# Lab notebook: a nanobody against a tRNA methyltransferase

A phenylalanine in a loop of the target gives this site its character: it is a large aromatic side chain in a neighborhood otherwise rich in charge. The target is a putative tRNA (cytidine(34)-2'-O)-methyltransferase from Phycisphaerae, an enzyme family that methylates the wobble position of tRNA. The binder is a nanobody, a single antibody domain that reaches its target mainly through three loops, CDR1, CDR2 and CDR3.

Every structure here is computed, and each effect reported rests on a structure prediction model's score for the interface; nothing is measured.

Target sequence: MSNSPTLPPAHRLKIAMVEPEIPQNVGNIARLCAVAGAQLHLVRPLGFVLSDRHMRRAGMDYLEKMPPIVHDDLPQFKNILAGGRYWLCTARSGTAMWHVKFSPDDWLIFGKETQGLARDWLDHEPLRVVTIPMIPGARCLNVSSAAAIVLYEALRQIHPAAPPPLHL
Starting binder sequence: QVQLQESGGGLVQPGGSLRLSCAASGSISSMNVLGWYRQDPGKGRELVALIDSDGDTEYAGSVKGRFTISRDNAKNTVYLEMSSLKPEDTAVYYCNARKFLDSSRSDKFWGQGTQVTVSS

Here is the predicted structure of the unmutated complex.
């Protein structure tokens, strides 16, 4: 048996924030991506100005060091997704995340803080809709929490199923 | 808590100019982001321009260099100076204000819209 790794498994997972509205969440997810080795994508329009001053003031220094890939609009971004593996992550409906089979090249796609992903997209792609199970009556997780949970479920699945014991 | 009213729309020839105004009934200085959006019939609203509380701006690629967003906190008004207008700029233009309540919530306020028509 081999030693347990101290690093995330190798992967090319991508997190996309579609039309993010609140700059703090972009900063938090940028930090998440930097520590996990995931690539951050933003799809315009943003609900705020993405500037050097905002990056420094909002604690978004991870964006300066590891800039996100920014897409001009959702139709162009959907063209990039075409033919690939991508998951539409929503708080309310879809396949529970631990029943989804994640792969190392998957896209994890998140919507607006206040409204989530567009209903017509979810309706057209029902087999790609993923949810985080929550107790009855719970409404929403913050998007940065949701991104961390789904990303690390994907990483758990890619990681070897049983880490080996430590050898002294 | 903020009411927004747009004005200054109208009919203009290609290459012409217009200035849109958005009068607010509450303080715009308390808002994190002010913006202009536009909507063609049968389409969703498209971002045109944003201005934040620090005065930093962002523009849609299709209007960059032709449109200028500005604010006058003393008059509680947001402006959109539009120049070199094209037929594809024809839309209803909406003023928007946003206040971030926390990392999960924001208040959004919309005006009623003003029509801009660019045709020969």
């Amino acid at each position: 048996m081999s030693n347990s790794p101290t690093l995330p498994p190798a992967h090319r997972l991508k997190i996309a924030m579609v039309e993010p509205e609140i700059p703090q969440n972009v900063g938090n997810i940028a930090r998440l991506c930097a520590v996990a080795g995931a690539q951050l994508h933003l799809v315009r329009p943003l609900g705020f100005v993405l500037s050097d001053r905002h990056m420094r003031r909002a604690g978004m220094d991870y964006l300066e060091k590891m800039p996100p890939i920014v897409h001009d609009d959702l139709p162009q971004f959907k063209n990039i997704l075409a033919g690939g593996r991508y998951w539409l992550c929503t708080a309310r409906s879809g396949t529970a995340m631990w029943h989804v089979k994640f792969s190392p090249d998957d896209w994890l796609i998140f919507g607006k803080e206040t409204q989530g992903l567009a209903r017509d997209w979810l309706d057209h792609e029902p087999l790609r809709v993923v949810t985080i199970p929550m107790i009855p009556g719970a409404r929403c997780l913050n998007v940065s929490s949701a991104a961390a949970i789904v990303l690390y479920e994907a990483l758990r699945q890619i990681h070897p199923a049983a880490p080996p014991p430590l050898h002294l | 808590q903020v009411q927004l009213q747009e004005s200054g729309g109208g009919l203009v020839q290609p290459g012409g100019s217009l200035r849109l105004s958005c009068a607010a009934s509450g303080s715009i200085s308390s808002m994190n982001v002010l913006g202009w959006y536009r909507q063609d019939p049968g389409k969703g609203r498209e971002l045109v321009a944003l201005i934040d509380s620090d005065g930093d701006t962002e523009y849609a690629g299709s209007v960059k260099g032709r449109f200028t967003i500005s604010r006058d906190n003393a008059k509680n008004t947001v402006y959109l100076e539009m120049s070199s207008l094209k037929p594809e700029d024809t839309a209803v233009y909406y003023c928007n204000a946003r206040k971030f309540l926390d990392s999960s919530r924001s208040d959004k306020f919309w005006g009623q819209g003003t029509q801009v028509t660019v045709s020969s």

Numbering runs sequentially along each chain. The phenylalanine is the target's F48. In the starting model, the binder's V33 (CDR1) and L50 (CDR2) pack against it, and the binder's framework L47 covers the target's P45. CDR2 also carries acids: D54 pairs with the target's R57, D56 with R53 and E58 with R44. In CDR3, F100 sits on the target's I22 and P23, S103 and S104 hydrogen-bond around N142, and K108 pairs with E21.

Each candidate below is made from the template, meaning the best design so far, and is compared with it.

## 1. K108D

The mutation K108D, in CDR3, is worth a look, because it is predicted to impair binding to the target. The template stays as it is.

In the template, the binder's K108 forms a salt bridge with the target's E21. The replacement, D108, has no steady partner. The binder's R98 gains a hydrogen bond to the backbone of the target's G47, which does not make up the difference. The likely reason is charge: an aspartate near E21 sets negative against negative where opposite charges had paired.

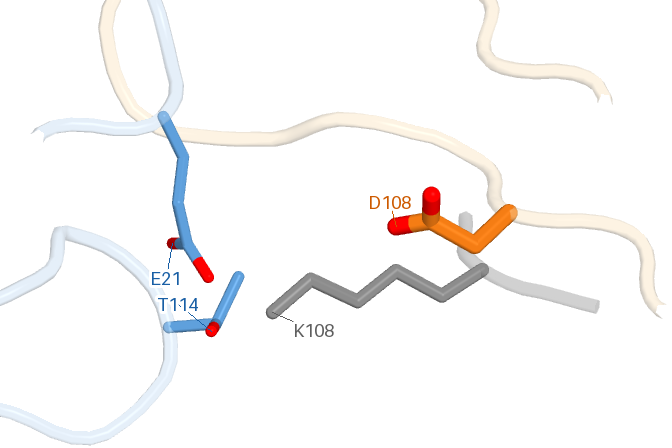
Close-up of K108D, with the old side chain in gray, the new one in orange, and the target's E21 and T114 in blue. Only one of the repeated predictions is pictured each time, with dashes for its possible hydrogen bonds; the description keeps to bonds found in a majority of the models.

## 2. M31F and S104D

This candidate carries two mutations, M31F in CDR1 and S104D in CDR3. If both are applied to the binder, predicted binding will go up. The pair is carried forward into the template.

The contacts say little about why. Neither M31 nor F31 has a steady target contact, and position 104 hydrogen-bonds to the target's N142 both as serine and as aspartate. The gain therefore goes unexplained, and because the mutations arrive together, neither can be given the credit.

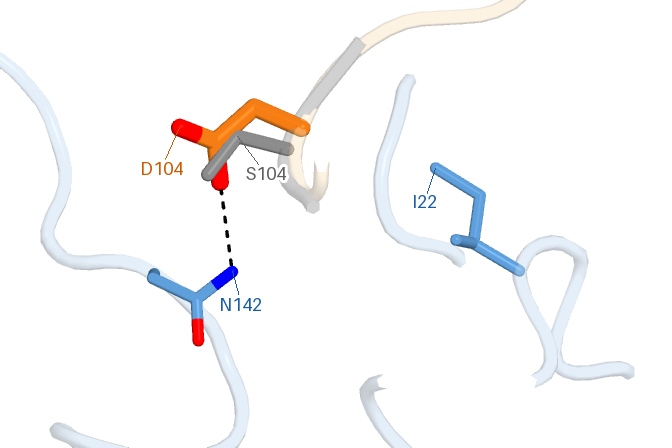
Close-up of S104D, with the target's I22 and N142 drawn.

## 3. S103L

The mutation S103L, in CDR3, leaves the binder a much weaker binder, by prediction. The template is kept.

In the template, S103 is a small polar anchor. Its backbone hydrogen-bonds to the target's N25 and N142, and its side chain makes a further hydrogen bond to N142. Leucine's side chain cannot make that last bond, which may contribute to the loss. The model offers no trustworthy placement for the variant, however, so the fate of the backbone bonds is unknown.

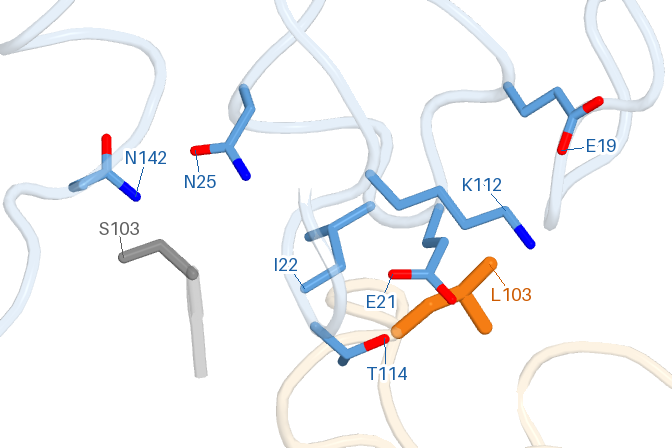
Close-up of S103L, the variant laid onto the earlier design's pose, with target residues including I22, N25 and N142 drawn.

## 4. E58L

The mutation is E58L, in CDR2. Predicted affinity class for E58L: badly compromised. The template does not change.

The binder's E58 does several jobs at once. It forms a salt bridge with the target's R44, packs on V49, and hydrogen-bonds through its side chain to the backbone of the target's L50. Leucine keeps some bulk but has neither the charge nor the polarity for R44 and L50, a plausible part of the cost. No reliable pose emerges to show what contact remains.

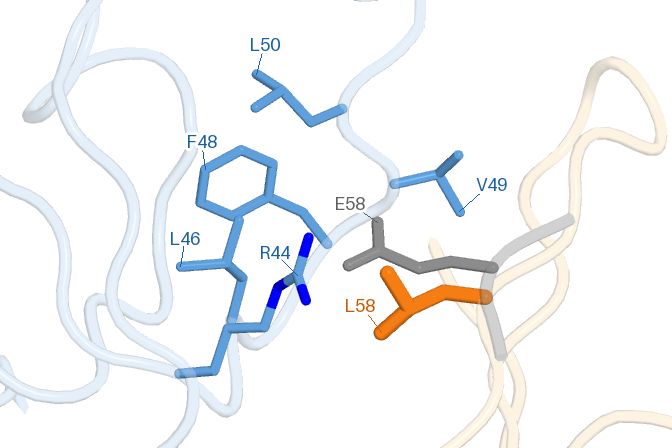
Close-up of E58L, with the target's R44, L46, F48, V49 and L50 drawn.

## 5. E58M

The same position is tried with a longer, more flexible side chain: E58M. In this variant, recognition of the target is predicted to be much poorer, and the template stands.

The contacts at stake are again the salt bridge to the target's R44, the packing on V49 and the bond to the backbone of L50. Methionine, like leucine, is uncharged, so it cannot replace the salt bridge. Here too the model fails to settle on a dependable arrangement, so the inference cannot be checked against new contacts.

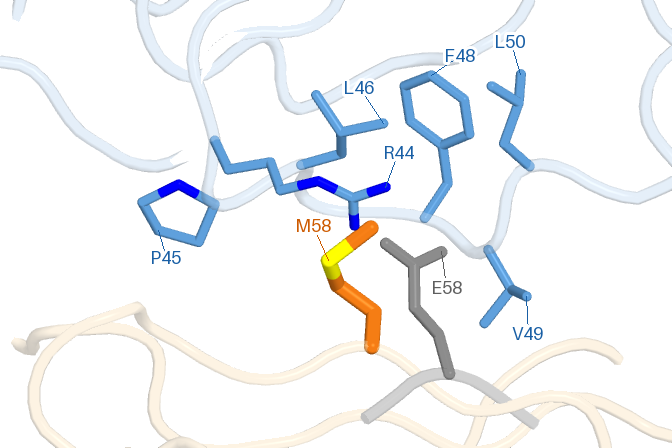
Close-up of E58M, with target residues including R44, P45, F48, V49 and L50 drawn.

## 6. D102V

The mutation D102V, in CDR3, is worth a look, because it is predicted to impair binding to the target severely. The template is unchanged.

The old contact gives no hint of such a large effect: the binder's D102 only grazes the target's I22. The mutation swaps a charged side chain for a hydrophobic one, and the variant has no pose firm enough to interpret. The contacts do not explain this result.

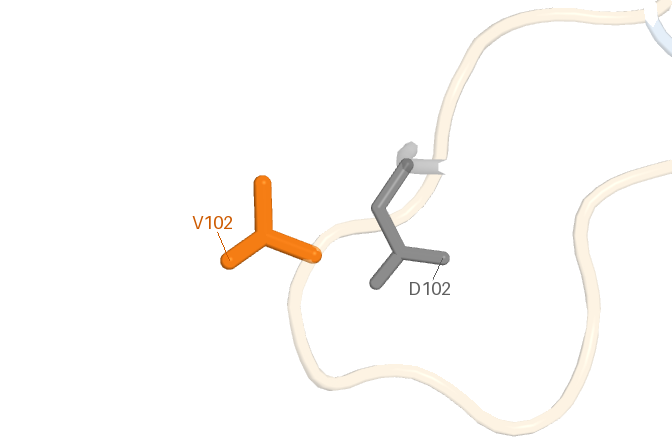
Close-up of D102V, the variant laid onto the earlier design's pose, with no target residue close enough to be drawn.

## 7. T57V and E58P

Two neighboring CDR2 mutations come together here, T57V and E58P. If they are applied to the binder, predicted binding will go down sharply. The template is retained.

T57 has only a marginal contact with the target's V49, and V57 has no steady one. P58 still packs on V49 but loses the salt bridge to R44 and the bond to L50. Several contacts appear elsewhere: the backbone of the binder's D54 hydrogen-bonds to the target's R53, R98 packs on G47, and D104 packs on N142. They do not rescue the candidate. Proline's lack of charge may matter at R44, but the pair cannot be separated.

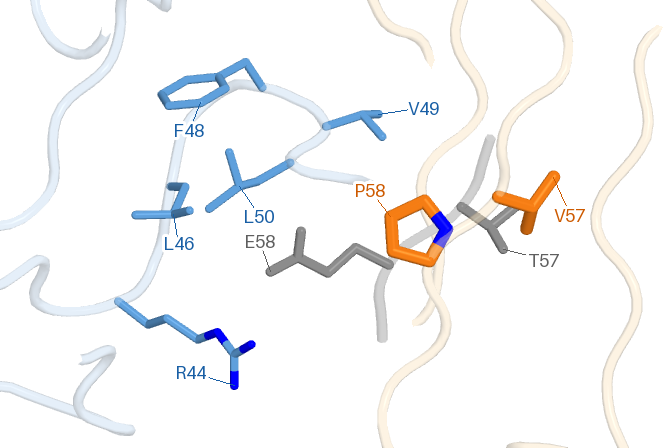
Close-up of E58P and T57V, with the target's R44, L46, F48, V49 and L50 drawn.

## 8. S106L

The mutation S106L, in CDR3, leaves the binder a stronger binder, by prediction. It is carried forward into the template.

S106 has no steady contact with the target. L106 packs on the target's E21 and I22, so a position that was idle now takes part. The natural inference is that a hydrophobic side chain suits the hydrophobic I22. The binder's D104 also gains packing on N142. One less welcome change is that the binder's D52 now lies close to the target's own D52, a like-charged neighbor.

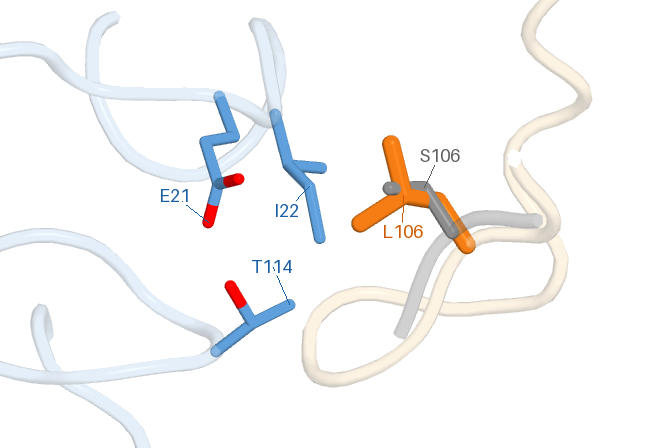
Close-up of S106L, with the target's E21, I22 and T114 drawn.

## 9. S103T and D104N

This candidate combines S103T and D104N, adjacent in CDR3. Predicted affinity class for the pair: essentially unaltered. The template stays.

T103 keeps the backbone hydrogen bonds to the target's N25 and N142 and the side-chain bond to N142, and adds packing on Q24. N104 keeps its hydrogen bond to N142 but loses its packing there. Threonine has the same hydroxyl group as serine, which fits the preserved bonding. A level result for the pair does not prove that each mutation is neutral alone.

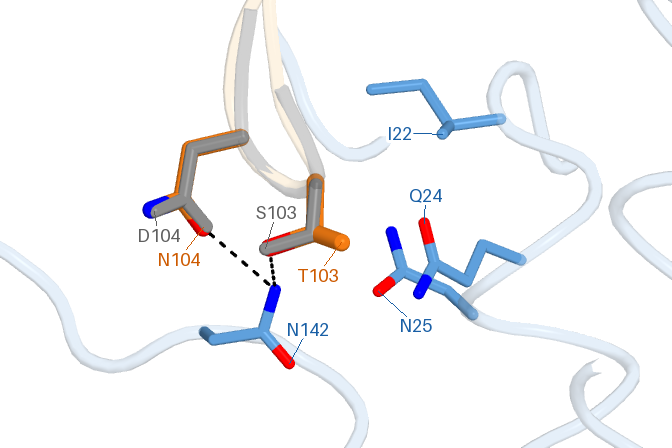
Close-up of S103T and D104N, with the target's I22, Q24, N25 and N142 drawn.

## 10. S103T

Now S103T is tried alone. In this variant, recognition of the target is predicted to be about as good as before, so the template is not replaced.

T103 again holds every hydrogen bond that S103 makes and again packs on the target's Q24. Elsewhere, the binder's L106 loses its packing on I22. The small gain and the small loss may offset each other. Either way, a slightly larger hydroxyl-bearing side chain appears to be tolerated here.

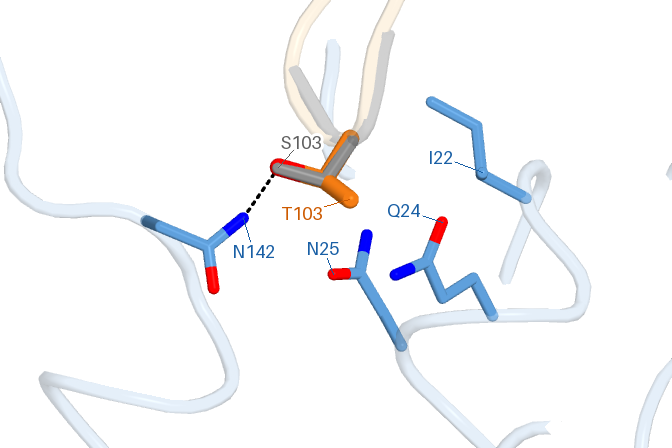
Close-up of S103T, with the target's I22, Q24, N25 and N142 drawn.

## 11. D52M and R105Y

This candidate carries D52M in CDR2 and R105Y in CDR3. The pair is worth a look, because it is predicted to impair binding to the target. The template is kept.

On contacts alone, one might expect the opposite. M52 packs on the target's F48, V49 and H54, and Y105 hydrogen-bonds to R139. The binder's D54 gains a hydrogen bond to H54 and a salt bridge with R57, while D56 gains a salt bridge with R53. Even the like-charge approach to the target's D52 is gone. The contacts do not explain the drop, and it cannot be assigned to either mutation.

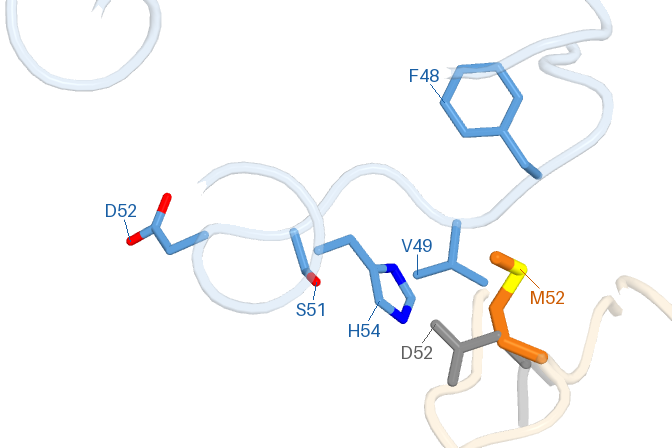
Close-up of D52M, with the target's F48, V49, S51, D52 and H54 drawn.

## 12. V33I and S103L

Leucine returns at position 103, this time alongside V33I in CDR1. If both mutations are applied, predicted binding will stay roughly flat. The template remains.

I33 packs on the target's F48 just as V33 does. L103 keeps the backbone bonds to N25 and N142, gives up the side-chain bond to N142, and packs on Q24. The binder's D52 and D56 also gain polar contacts, with H54 and R53. Leucine at 103 is therefore not always costly. The template now differs from the one in the earlier leucine test, and V33I is present too, so what makes it tolerable is unclear.

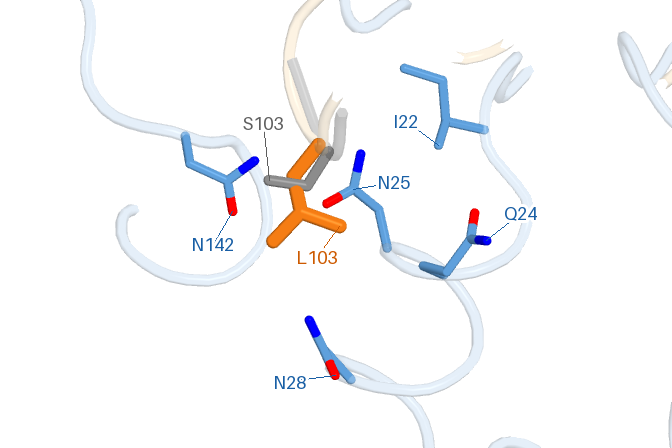
Close-up of S103L, with the target's I22, Q24, N25, N28 and N142 drawn.

## 13. D52Y

The mutation D52Y, in CDR2, leaves the binder a far weaker binder, by prediction. The template holds.

The binder's D52 packs on the target's V49 while lying near the target's D52. Tyrosine would remove that clash of charges, yet the prediction collapses and no credible pose is left to read. Tyrosine is much larger than aspartate, so crowding is a reasonable guess, but only a guess.

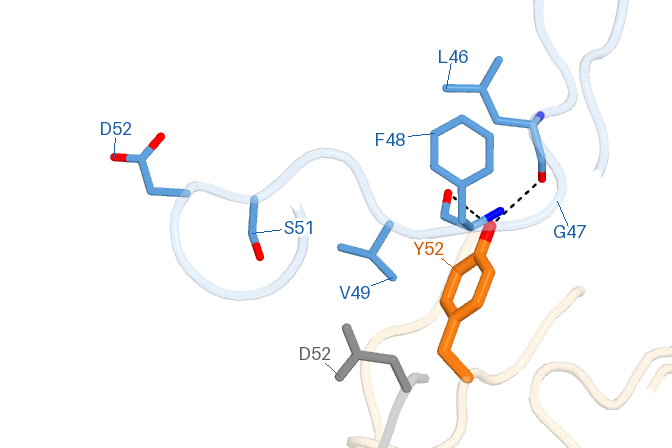
Close-up of D52Y, with target residues including F48, V49, S51 and D52 drawn.

## 14. R105S

The mutation is R105S, in CDR3. Predicted affinity class for R105S: unaltered, near enough. The template is not updated.

Both R105 and S105 make only fleeting contact with the target's I22. A long charged side chain gives way to a short polar one with little consequence, which suggests that the arginine contributes little here. The like-charge proximity between the binder's D52 and the target's D52 also disappears, with no visible benefit.

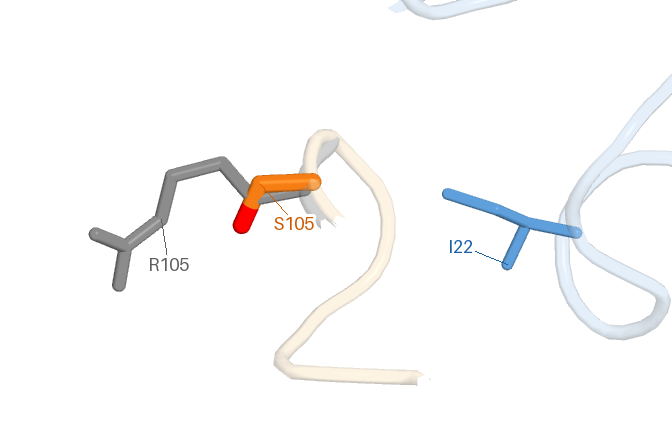
Close-up of R105S, with the target's I22 drawn.

## 15. E58F

Position 58 in CDR2 comes up again, with an aromatic side chain: E58F. In this variant, recognition of the target is predicted to be better, and the mutation is carried forward into the template.

F58 gives up the salt bridge with the target's R44, the packing on V49 and L50, and the bond to the backbone of L50. What it keeps is R44, now through packing. An aromatic ring can interact favorably with a positively charged arginine, something neither leucine nor methionine offers, and this may be why phenylalanine succeeds without a charge. Those two were tested before L106 was in place, so the comparison is not perfectly clean.

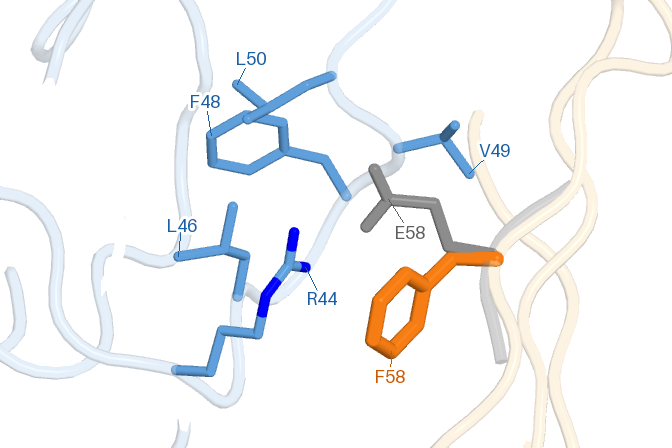
Close-up of E58F, with the target's R44, L46, F48, V49 and L50 drawn.

## 16. L106N

The mutation L106N, in CDR3, is worth a look, because it is predicted to impair binding to the target drastically. The template is unchanged.

L106 packs on the target's I22. Asparagine is polar and a poor match for that hydrophobic surface, in keeping with the earlier gain when leucine replaced serine. The size of the fall is harder to account for, since the variant has no pose that can be relied on.

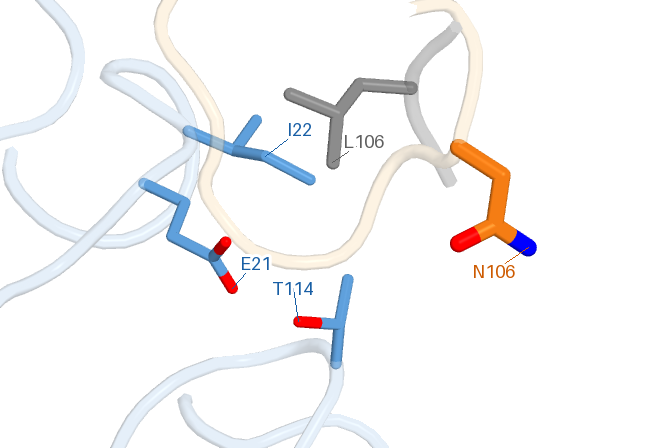
Close-up of L106N, the variant laid onto the earlier design's pose, with the target's E21, I22 and T114 drawn.

## 17. V33Y

The mutation is V33Y, in CDR1. If it is applied to the binder, predicted binding will go down. The template stays.

Y33 actually collects contacts: it packs on the target's F48 and V49 and hydrogen-bonds to the backbone of V49 and to the target's D52. The binder's L106 also gains packing on T114. Against this, the binder's D52 loses its packing on V49. Tyrosine's extra bulk may disturb that neighbor, though the contacts alone would not have foretold a loss.

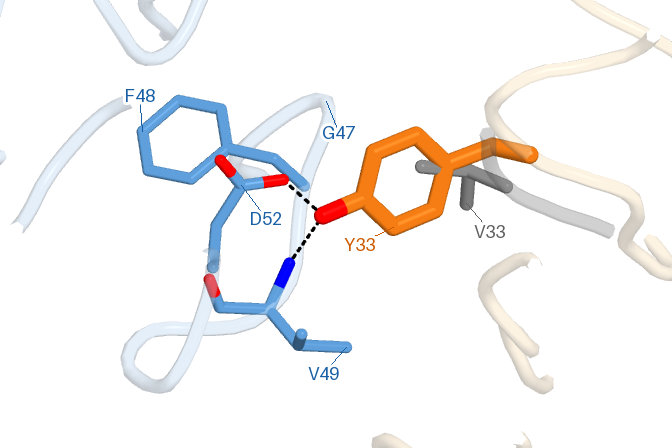
Close-up of V33Y, with the target's G47, F48, V49 and D52 drawn.

## The best design

The best design is the template after E58F. It carries M31F, S104D, S106L and E58F, and is predicted to bind far better than the starting design, with a confidently modelled interface.

Best binder sequence: QVQLQESGGGLVQPGGSLRLSCAASGSISSFNVLGWYRQDPGKGRELVALIDSDGDTFYAGSVKGRFTISRDNAKNTVYLEMSSLKPEDTAVYYCNARKFLDSDRLDKFWGQGTQVTVSS

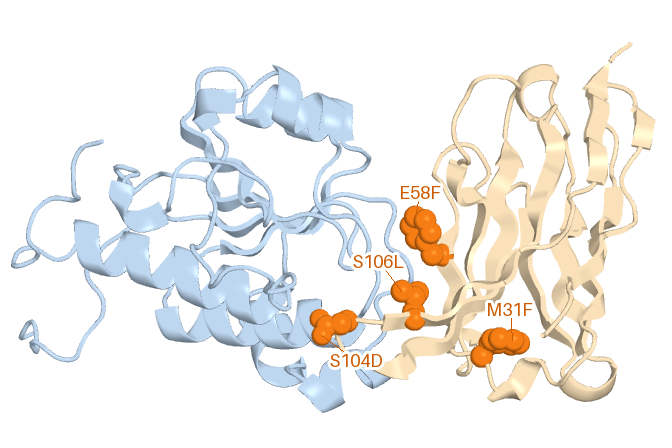
The whole final complex, with the target in pale blue, the binder in pale orange, and the side chains that differ from the start as orange spheres.

## What this target wants from a binder

The predictions favor a compact hydrophobic side chain facing the target's F48. V33 does this well; isoleucine is tolerated in a pair, while tyrosine loses ground despite extra contacts. L50 and L47 complete this greasy patch in the model, though neither is tested.

At position 58, facing R44, phenylalanine is favored over glutamate. Leucine and methionine fare far worse, though in an earlier template, and so does proline alongside T57V. At position 106, against I22, leucine is favored over serine, and asparagine is strongly disfavored.

Charge matters at the edge. The predictions favor a positive side chain at 108, opposite E21, and disfavor a negative one. Near N25 and N142, position 103 suits a small hydroxyl-bearing residue; leucine there is risky, failing badly once and holding level once in different company. Aspartate at 104 belongs to a successful pair, but its own share is unknown.

Aspartate is best kept at 52, where tyrosine is very costly and methionine appears in a losing pair, and at 102, where valine is very costly for reasons the contacts do not show. Position 105 looks more permissive, since serine is neutral there.

The broader lesson is to match the character of each target residue rather than count contacts: several candidates gain contacts and are still predicted to bind less well.